Redesigning an antibody against a cupin barrel protein

The target is a Cupin 2 conserved barrel domain protein from the Patescibacteria group.

Target sequence: MHEPAPEELWRRKLVDEGFDNVYIWRDAPHAEYHDHSHPFTSAHIILDGEMRVVSEKEGRILRPGDRMDVIAGTIHSVAMGDEGCRYIVAEKH

Starting antibody Fv, with heavy (H:) and light (L:) chains each numbered sequentially: VH: EVQLVQSGAEVKKPGESLKISCKGSGYSFKHYWIGWVRQMPGKGLEWMGIIYPKDSDTRYSPSFQGQVTISADKSISTAYLQWSSLKASDTAMYYCARTKDSPSPLAFWGQGTLVTVSS VL: DIVMTQSPDSLAVSLGERATINCKSSQSILHSLGGKNALAWYQQKPGQPPKLLIYWASTRASGVPDRFSGSGSGTDFTLTISSLQAEDVAVYYCQQGYGMRLTFGQGTKVEIK

Backbone model:
Amino acid sequence: MHEPAPEELWRRKLVDEGFDNVYIWRDAPHAEYHDHSHPFTSAHIILDGEMRVVSEKEGRILRPGDRMDVIAGTIHSVAMGDEGCRYIVAEKH
Amino acid sequence: EVQLVQSGAEVKKPGESLKISCKGSGYSFKHYWIGWVRQMPGKGLEWMGIIYPKDSDTRYSPSFQGQVTISADKSISTAYLQWSSLKASDTAMYYCARTKDSPSPLAFWGQGTLVTVSS
Amino acid sequence: DIVMTQSPDSLAVSLGERATINCKSSQSILHSLGGKNALAWYQQKPGQPPKLLIYWASTRASGVPDRFSGSGSGTDFTLTISSLQAEDVAVYYCQQGYGMRLTFGQGTKVEIK
């Protein structure tokens, strides 16, 4: 009996929540995404490494297993940790 | 400075195996995607796939899935492109390239490896 | 898969004139966390590897002259060479990188008229 990979479990959960596009993304150490927004809701689940997110003037450091949703139109910025970051991206259009 | 140095040109016959290499230097090899790009004589660029050397996370273009093997040995900062049985249609220039910060833009390119497959 | 279609296939432009190359994606290529379109432009001169010119649709790569600019939104993107120079004779490719699946356009050959 095989346990599903964490990615597969998250994919099924996110599809059940109504996300219609789910993929893995991986950024290099210290990669940055400066303040921006987008017209759809997205969810991000950390699989490896760390991600620092600033949204609505609050900062968080996200570690493996942590989830952050970004509501459509919300301004945010992101910086990856010393080992980069591998994460699930899910989009609800 | 980031450098990608590829192995030399190859002349092969159909049915032979081949493994060409791409050695990266001047950066933390394991933390950046390395992609392979084919260019057939007189044709455009075709993305074959990419690999993240830290854990060998590998993604293939559907056109190349099952046709080639992409691998890496991070202990010697080297990525590989491999065929188990070459065809004449594999005659092309093959480039390796490293991404910038994310898996999208191919910012640094090797010099290319010309592979010629003919009887 | 996301198909990238360039137009025109070839273009002849007089020295000092503007060259415009279009690239269309078959669907959105917006990276949500980054808020930018995952679109790159490359220049390839004969006998040379490709060279990155533009990424994130409009960001010029290091060392690229400011006569090169990228623009566009949605699925329609443009590379502009504001004043064509002799050394700009090359084939130009657009490329999307959305969802860890890269695809290239078919290329546009730019020549001196």

The structures and binding effects here are computed predictions, and experiments might show something different.

What happens when the first step combines H:H31W, H:D57N and L:G35H? H:H31, in CDR-H1, rests against the target's P29 and E83 and hydrogen bonds to E83 (target residues carry no prefix). H:D57 only grazes R26 and R86, as L:G35 does H36 and S37.

Result: The variant is expected to be a much weaker binder, and the starting antibody remains the working design. No reliable bound structure emerges, so there are no new contacts to inspect and no way to single out one change.

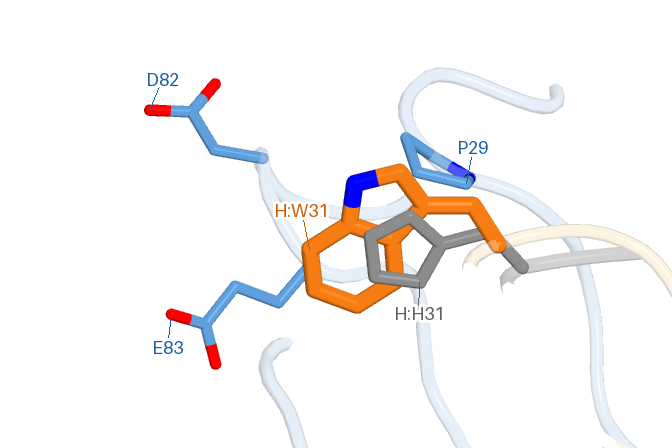
H:H31W near P29, D82 and E83, with the old side chain in gray, the new one in orange and target residues in blue. Only one of the repeated predictions is pictured each time, with dashes for its possible hydrogen bonds; the text goes by what most predictions agree on, which may be fewer bonds.

How does L:S32Y fare in CDR-L1? The serine sits against H38, F40 and E91, and its backbone hydrogen bonds to H38.

Result: This change is predicted to impair binding and is dropped. The tyrosine keeps the backbone bond, packs against F40, H44 and V89, and hydrogen bonds to Y87. Its neighbors pay, however: L:H31 loses its hydrogen bonds to Y23 and W25, and L:L33 leaves H44. The large ring probably displaces a loop that fits better around a small residue.

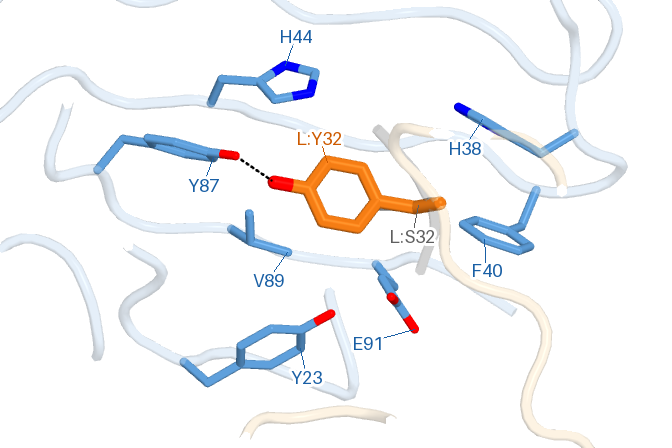
L:S32Y among Y23, H38, F40, H44, Y87, V89 and E91.

What about pairing H:H31Y with H:Y52H? H:H31 contacts P29 and E83, while H:Y52, in CDR-H2, lies against R26.

Result: Together they are predicted to improve binding, and both enter the working design. H:Y31 still packs on P29 and E83, though without the hydrogen bond, and H:H52 adds a hydrogen bond to R26. A broader ring over the proline may help, as may the new polar contact, but this step cannot separate them.

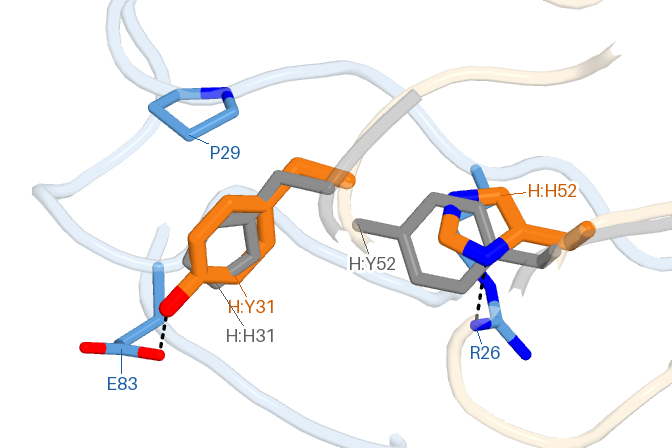
H:H31Y and H:Y52H beside R26, P29 and E83.

What does a positive charge do at the tip of CDR-L1, with L:L33K? In the working design, this leucine nestles among W25, Y33, H44 and Y87.

Result: Predicted binding is about the same, and the leucine stays. Lysine keeps the contacts with W25, Y33 and Y87 but misses H44. Its long hydrocarbon stem can plausibly stand in for leucine against these rings, while its charge finds no partner.

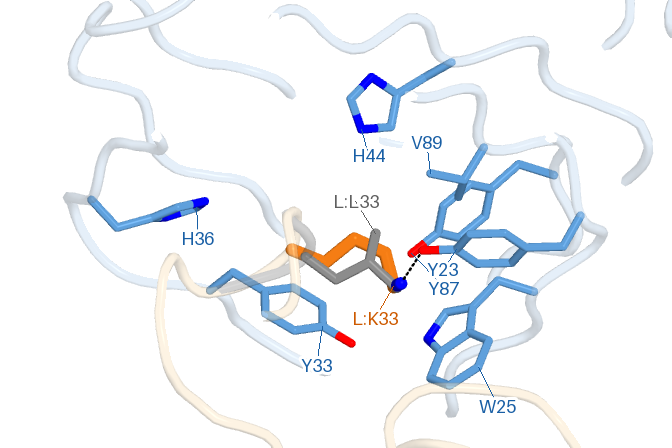
L:L33K with W25, Y33, H44 and Y87 around it.

What follows from H:D55W in CDR-H2? The aspartate forms a salt bridge with R26.

Result: A much weaker binder is expected, with no dependable bound structure, so the aspartate is kept. Tryptophan removes the negative charge and adds considerable bulk. The likely lesson is that R26 needs an acidic partner here, although crowding could contribute too.

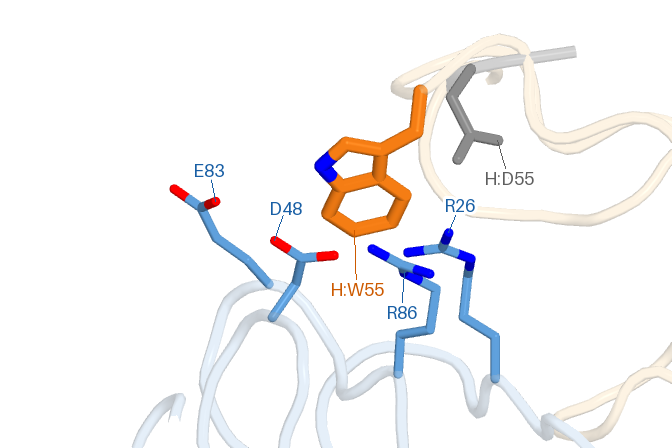
H:D55W near R26, D48, E83 and R86.

How do H:D55T, L:G34L and L:Y98L work as a set? H:D55 pairs with R26, and L:G34 just brushes Y33 and H36. L:Y98, in CDR-L3, hydrogen bonds to N21 and E91.

Result: The set is predicted to impair binding severely and is discarded. L:L34 gains packing against W25, Y33 and V78, plus a backbone bond to H36. But H:T55 hardly reaches R26, and L:L98 trades its hydrogen bonds for contact with Y23. The lost polar pairings may outweigh the added packing, though the blame cannot be divided.

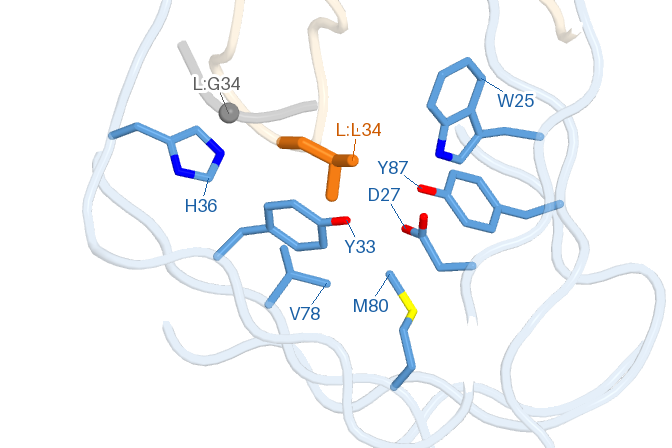
L:G34L with W25, Y33, H36 and V78 nearby.

What does L:L30F do earlier in CDR-L1? The leucine currently touches P39, in a target loop.

Result: The phenylalanine version is expected to be a stronger binder and becomes the working design. The new ring lies against H38 and F40, whose aromatic side chains probably suit it well. Nearby, L:H31 regains its hydrogen bond to W25 and its packing on Y33, while the bonds from H:H52 to R26 and L:Y98 to E91 disappear. The benefit may therefore involve a wider resettling.

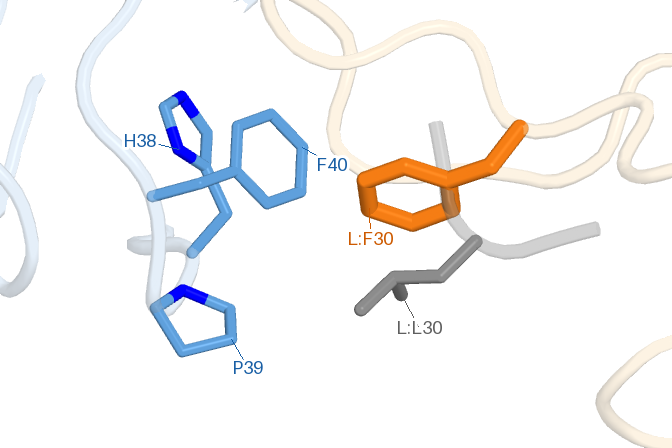
L:L30F beside H38, P39 and F40.

What comes of H:W33F in CDR-H1? The tryptophan packs against R26 and hydrogen bonds to its backbone.

Result: The change is predicted to improve binding and is carried forward. Phenylalanine keeps the packing and gives up the hydrogen bond. The contacts do not explain the gain, although a smaller ring might fit more comfortably beside the arginine.

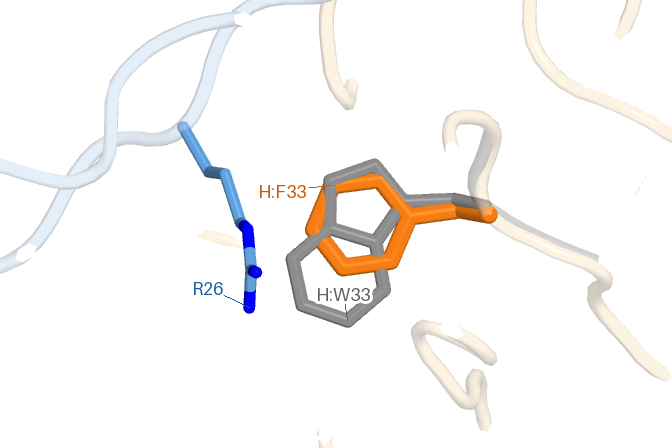
H:W33F next to R26.

Where does the trio H:Y32F, L:S32K and L:G99N lead? H:Y32 rests on A28. L:S32 now packs on H38 and F40 and hydrogen bonds to E91, with backbone bonds to Y23 and H36. L:G99 lightly skims Y23, I24 and W25.

Result: This design is expected to be a far weaker binder, and none of the three is retained. H:F32 keeps A28, L:K32 forms a salt bridge with E91, and L:N99 bonds to the I24 backbone. Yet L:K32 loses H36 and H38, and L:Y98 loses its bond to N21. As with tyrosine earlier, a larger residue at L:32 may disturb the loop, but the other changes could share responsibility.

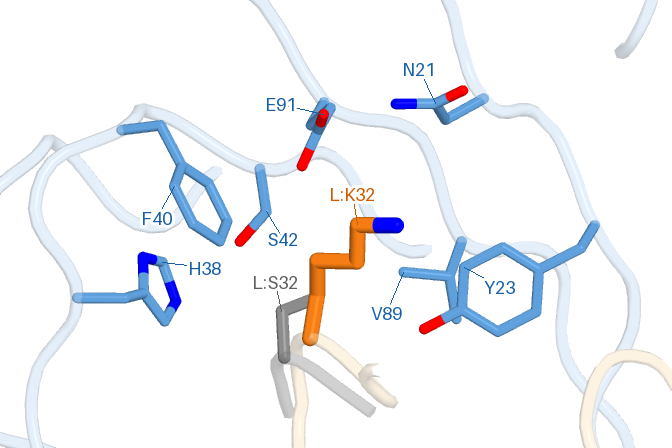
L:S32K among Y23, H38, F40 and E91.

What is the effect of reversing a charge in CDR-H3 with H:K100D? The lysine makes only glancing contact with A28.

Result: Binding is predicted to be essentially unchanged, so the lysine remains. The aspartate has no lasting contact with the target, and although H:Y31 picks up a hydrogen bond to E83, no net benefit follows. This position seems too peripheral for its charge to matter.

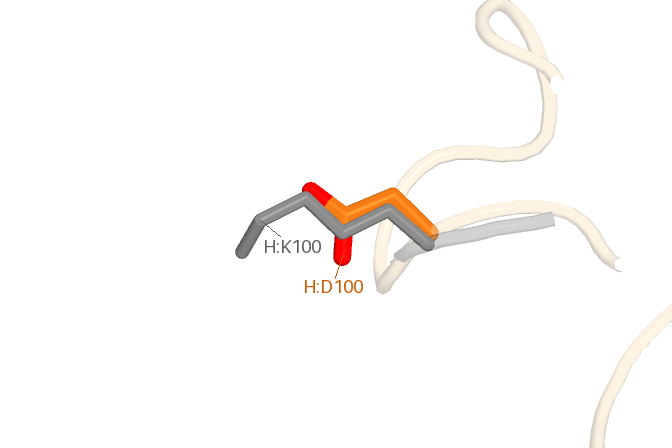
H:K100D, with no target residue close enough to be drawn.

How does the pair H:D55F and L:Y98R perform? H:D55 now forms salt bridges with both R26 and R86, while L:Y98 hydrogen bonds to N21 and lies against Y23.

Result: The pair is predicted to impair binding greatly and is set aside. L:R98 keeps Y23 and forms a salt bridge with E91, but L:S32 loses its own bond to that glutamate. H:F55 merely packs on R26, and H:K54 loses a salt bridge with D48. Every replacement of H:D55 has accompanied a large predicted loss, which points to the missing acid and leaves the effect of L:R98 uncertain.

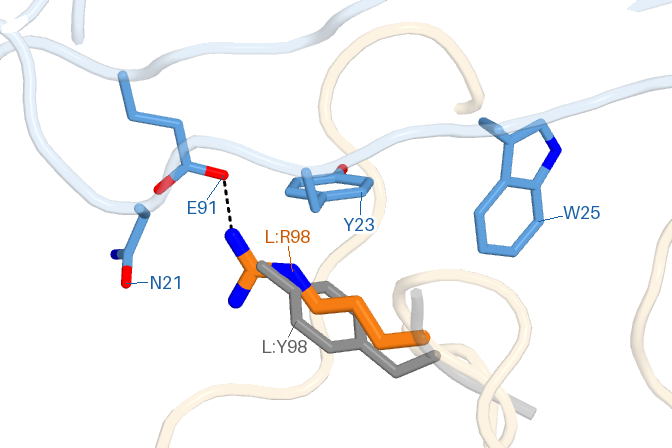
L:Y98R near N21, Y23, W25 and E91.

What happens with H:D57E, L:K36L and L:G99A together? H:D57, in CDR-H2, only just reaches R26 and R86. L:K36, in CDR-L1, has no stable target contact, and L:G99 grazes Y23, I24 and W25.

Result: A stronger binder is expected, and all three join the working design. Glutamate, one carbon longer than aspartate, forms salt bridges with both arginines, while H:D55 lets go of R86. L:L36 packs against Y33, and L:A99 against Y23. Each turns a faint or absent contact into a definite one with suitable chemistry, so any of them could contribute.

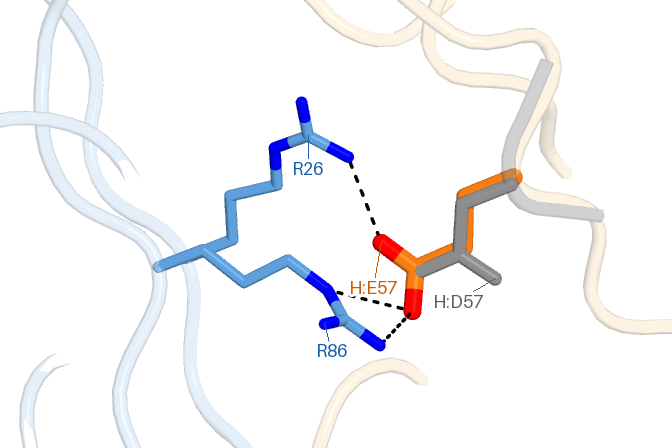
H:D57E with R26 and R86.

What if H:H52Y restores the original residue at that position? The histidine now packs against R26 without a hydrogen bond.

Result: Predicted binding hardly moves, and the histidine stays. Tyrosine makes the same contact, so either ring seems adequate. This hints that H:H31Y drove the earlier paired gain, though the surroundings have changed since then.

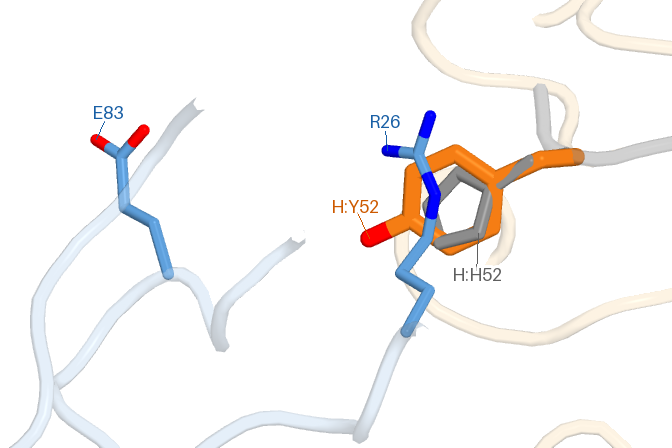
H:H52Y beside R26 and E83.

How does CDR-H3 respond to H:P103E? The proline sits against W25.

Result: The variant is expected to be neither a stronger nor a weaker binder, and the proline is retained. Glutamate keeps W25 and hydrogen bonds to the R26 backbone through both its backbone and its side chain. H:S102 also gains bonds to W25 and D27. The costs of losing proline's rigidity and shielding a charge from water may cancel these additions.

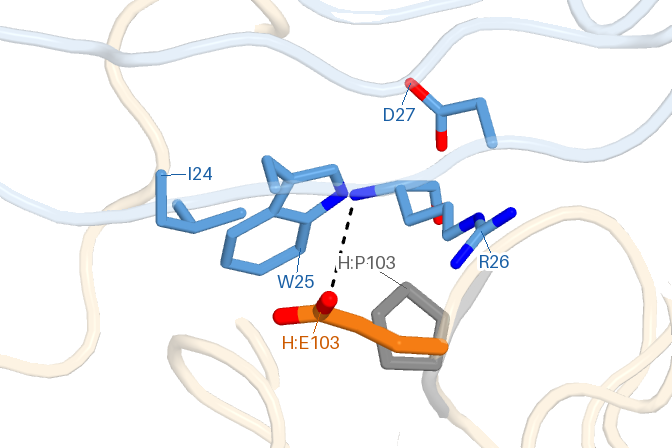
H:P103E alongside I24, W25, R26 and D27.

What does removing a hydroxyl with H:Y31F do? The tyrosine packs on P29 and E83.

Result: No appreciable change in binding is predicted, so the tyrosine stays. Phenylalanine preserves both contacts, suggesting that the ring does the work and the hydroxyl is dispensable.

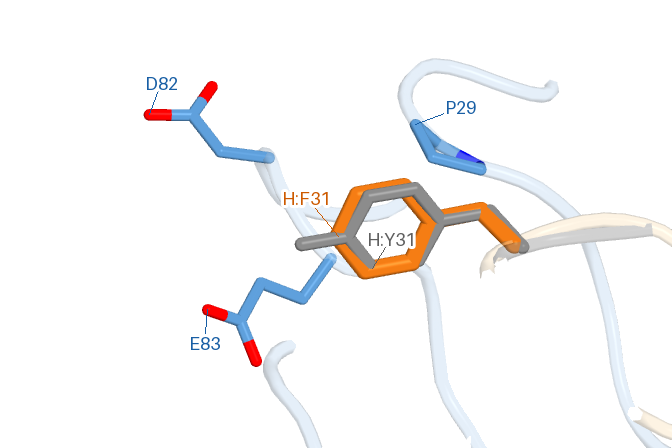
H:Y31F near P29, D82 and E83.

The best design overall carries H:H31Y, H:W33F, H:Y52H, H:D57E, L:L30F, L:K36L and L:G99A. It has a confidently modelled interface and is expected to be a much stronger binder than the starting antibody.

Final sequences: VH: EVQLVQSGAEVKKPGESLKISCKGSGYSFKYYFIGWVRQMPGKGLEWMGIIHPKDSETRYSPSFQGQVTISADKSISTAYLQWSSLKASDTAMYYCARTKDSPSPLAFWGQGTLVTVSS VL: DIVMTQSPDSLAVSLGERATINCKSSQSIFHSLGGLNALAWYQQKPGQPPKLLIYWASTRASGVPDRFSGSGSGTDFTLTISSLQAEDVAVYYCQQGYAMRLTFGQGTKVEIK

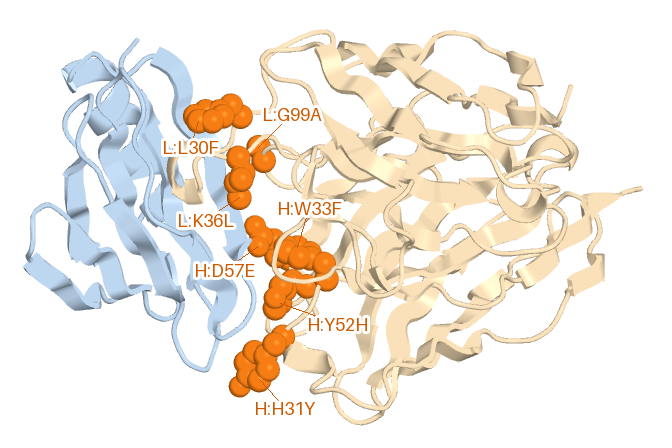
The whole final complex, with the target in pale blue, the antibody in pale orange and side chains that differ from the start as orange spheres.

So what does this target want? On the heavy chain, the predictions favor acids facing R26 and R86: aspartate at H:55 above all, and probably glutamate at H:57. H:K54 complements them by pairing with D48 and E83. Rings suit the neighboring sites, with phenylalanine preferred to tryptophan at H:33, histidine or tyrosine at H:52, and tyrosine or phenylalanine at H:31 against P29.

On the light chain, the predictions favor a CDR-L1 fitted to the target's aromatic residues. That means phenylalanine at L:30 against H38 and F40, a small serine at L:32, and a hydrocarbon stretch at L:33, with L:H31 bonding to Y23 and Y87. Leucine at L:36 and alanine at L:99 appear to suit Y33 and Y23, though they were only tested in combination. Tyrosine remains the cautious choice at L:98.

The predictions argue against removing the acid at H:55 or adding bulk at L:32. They also give little reason to chase extra hydrogen bonds or salt bridges for their own sake, especially where neighboring residues must give up theirs.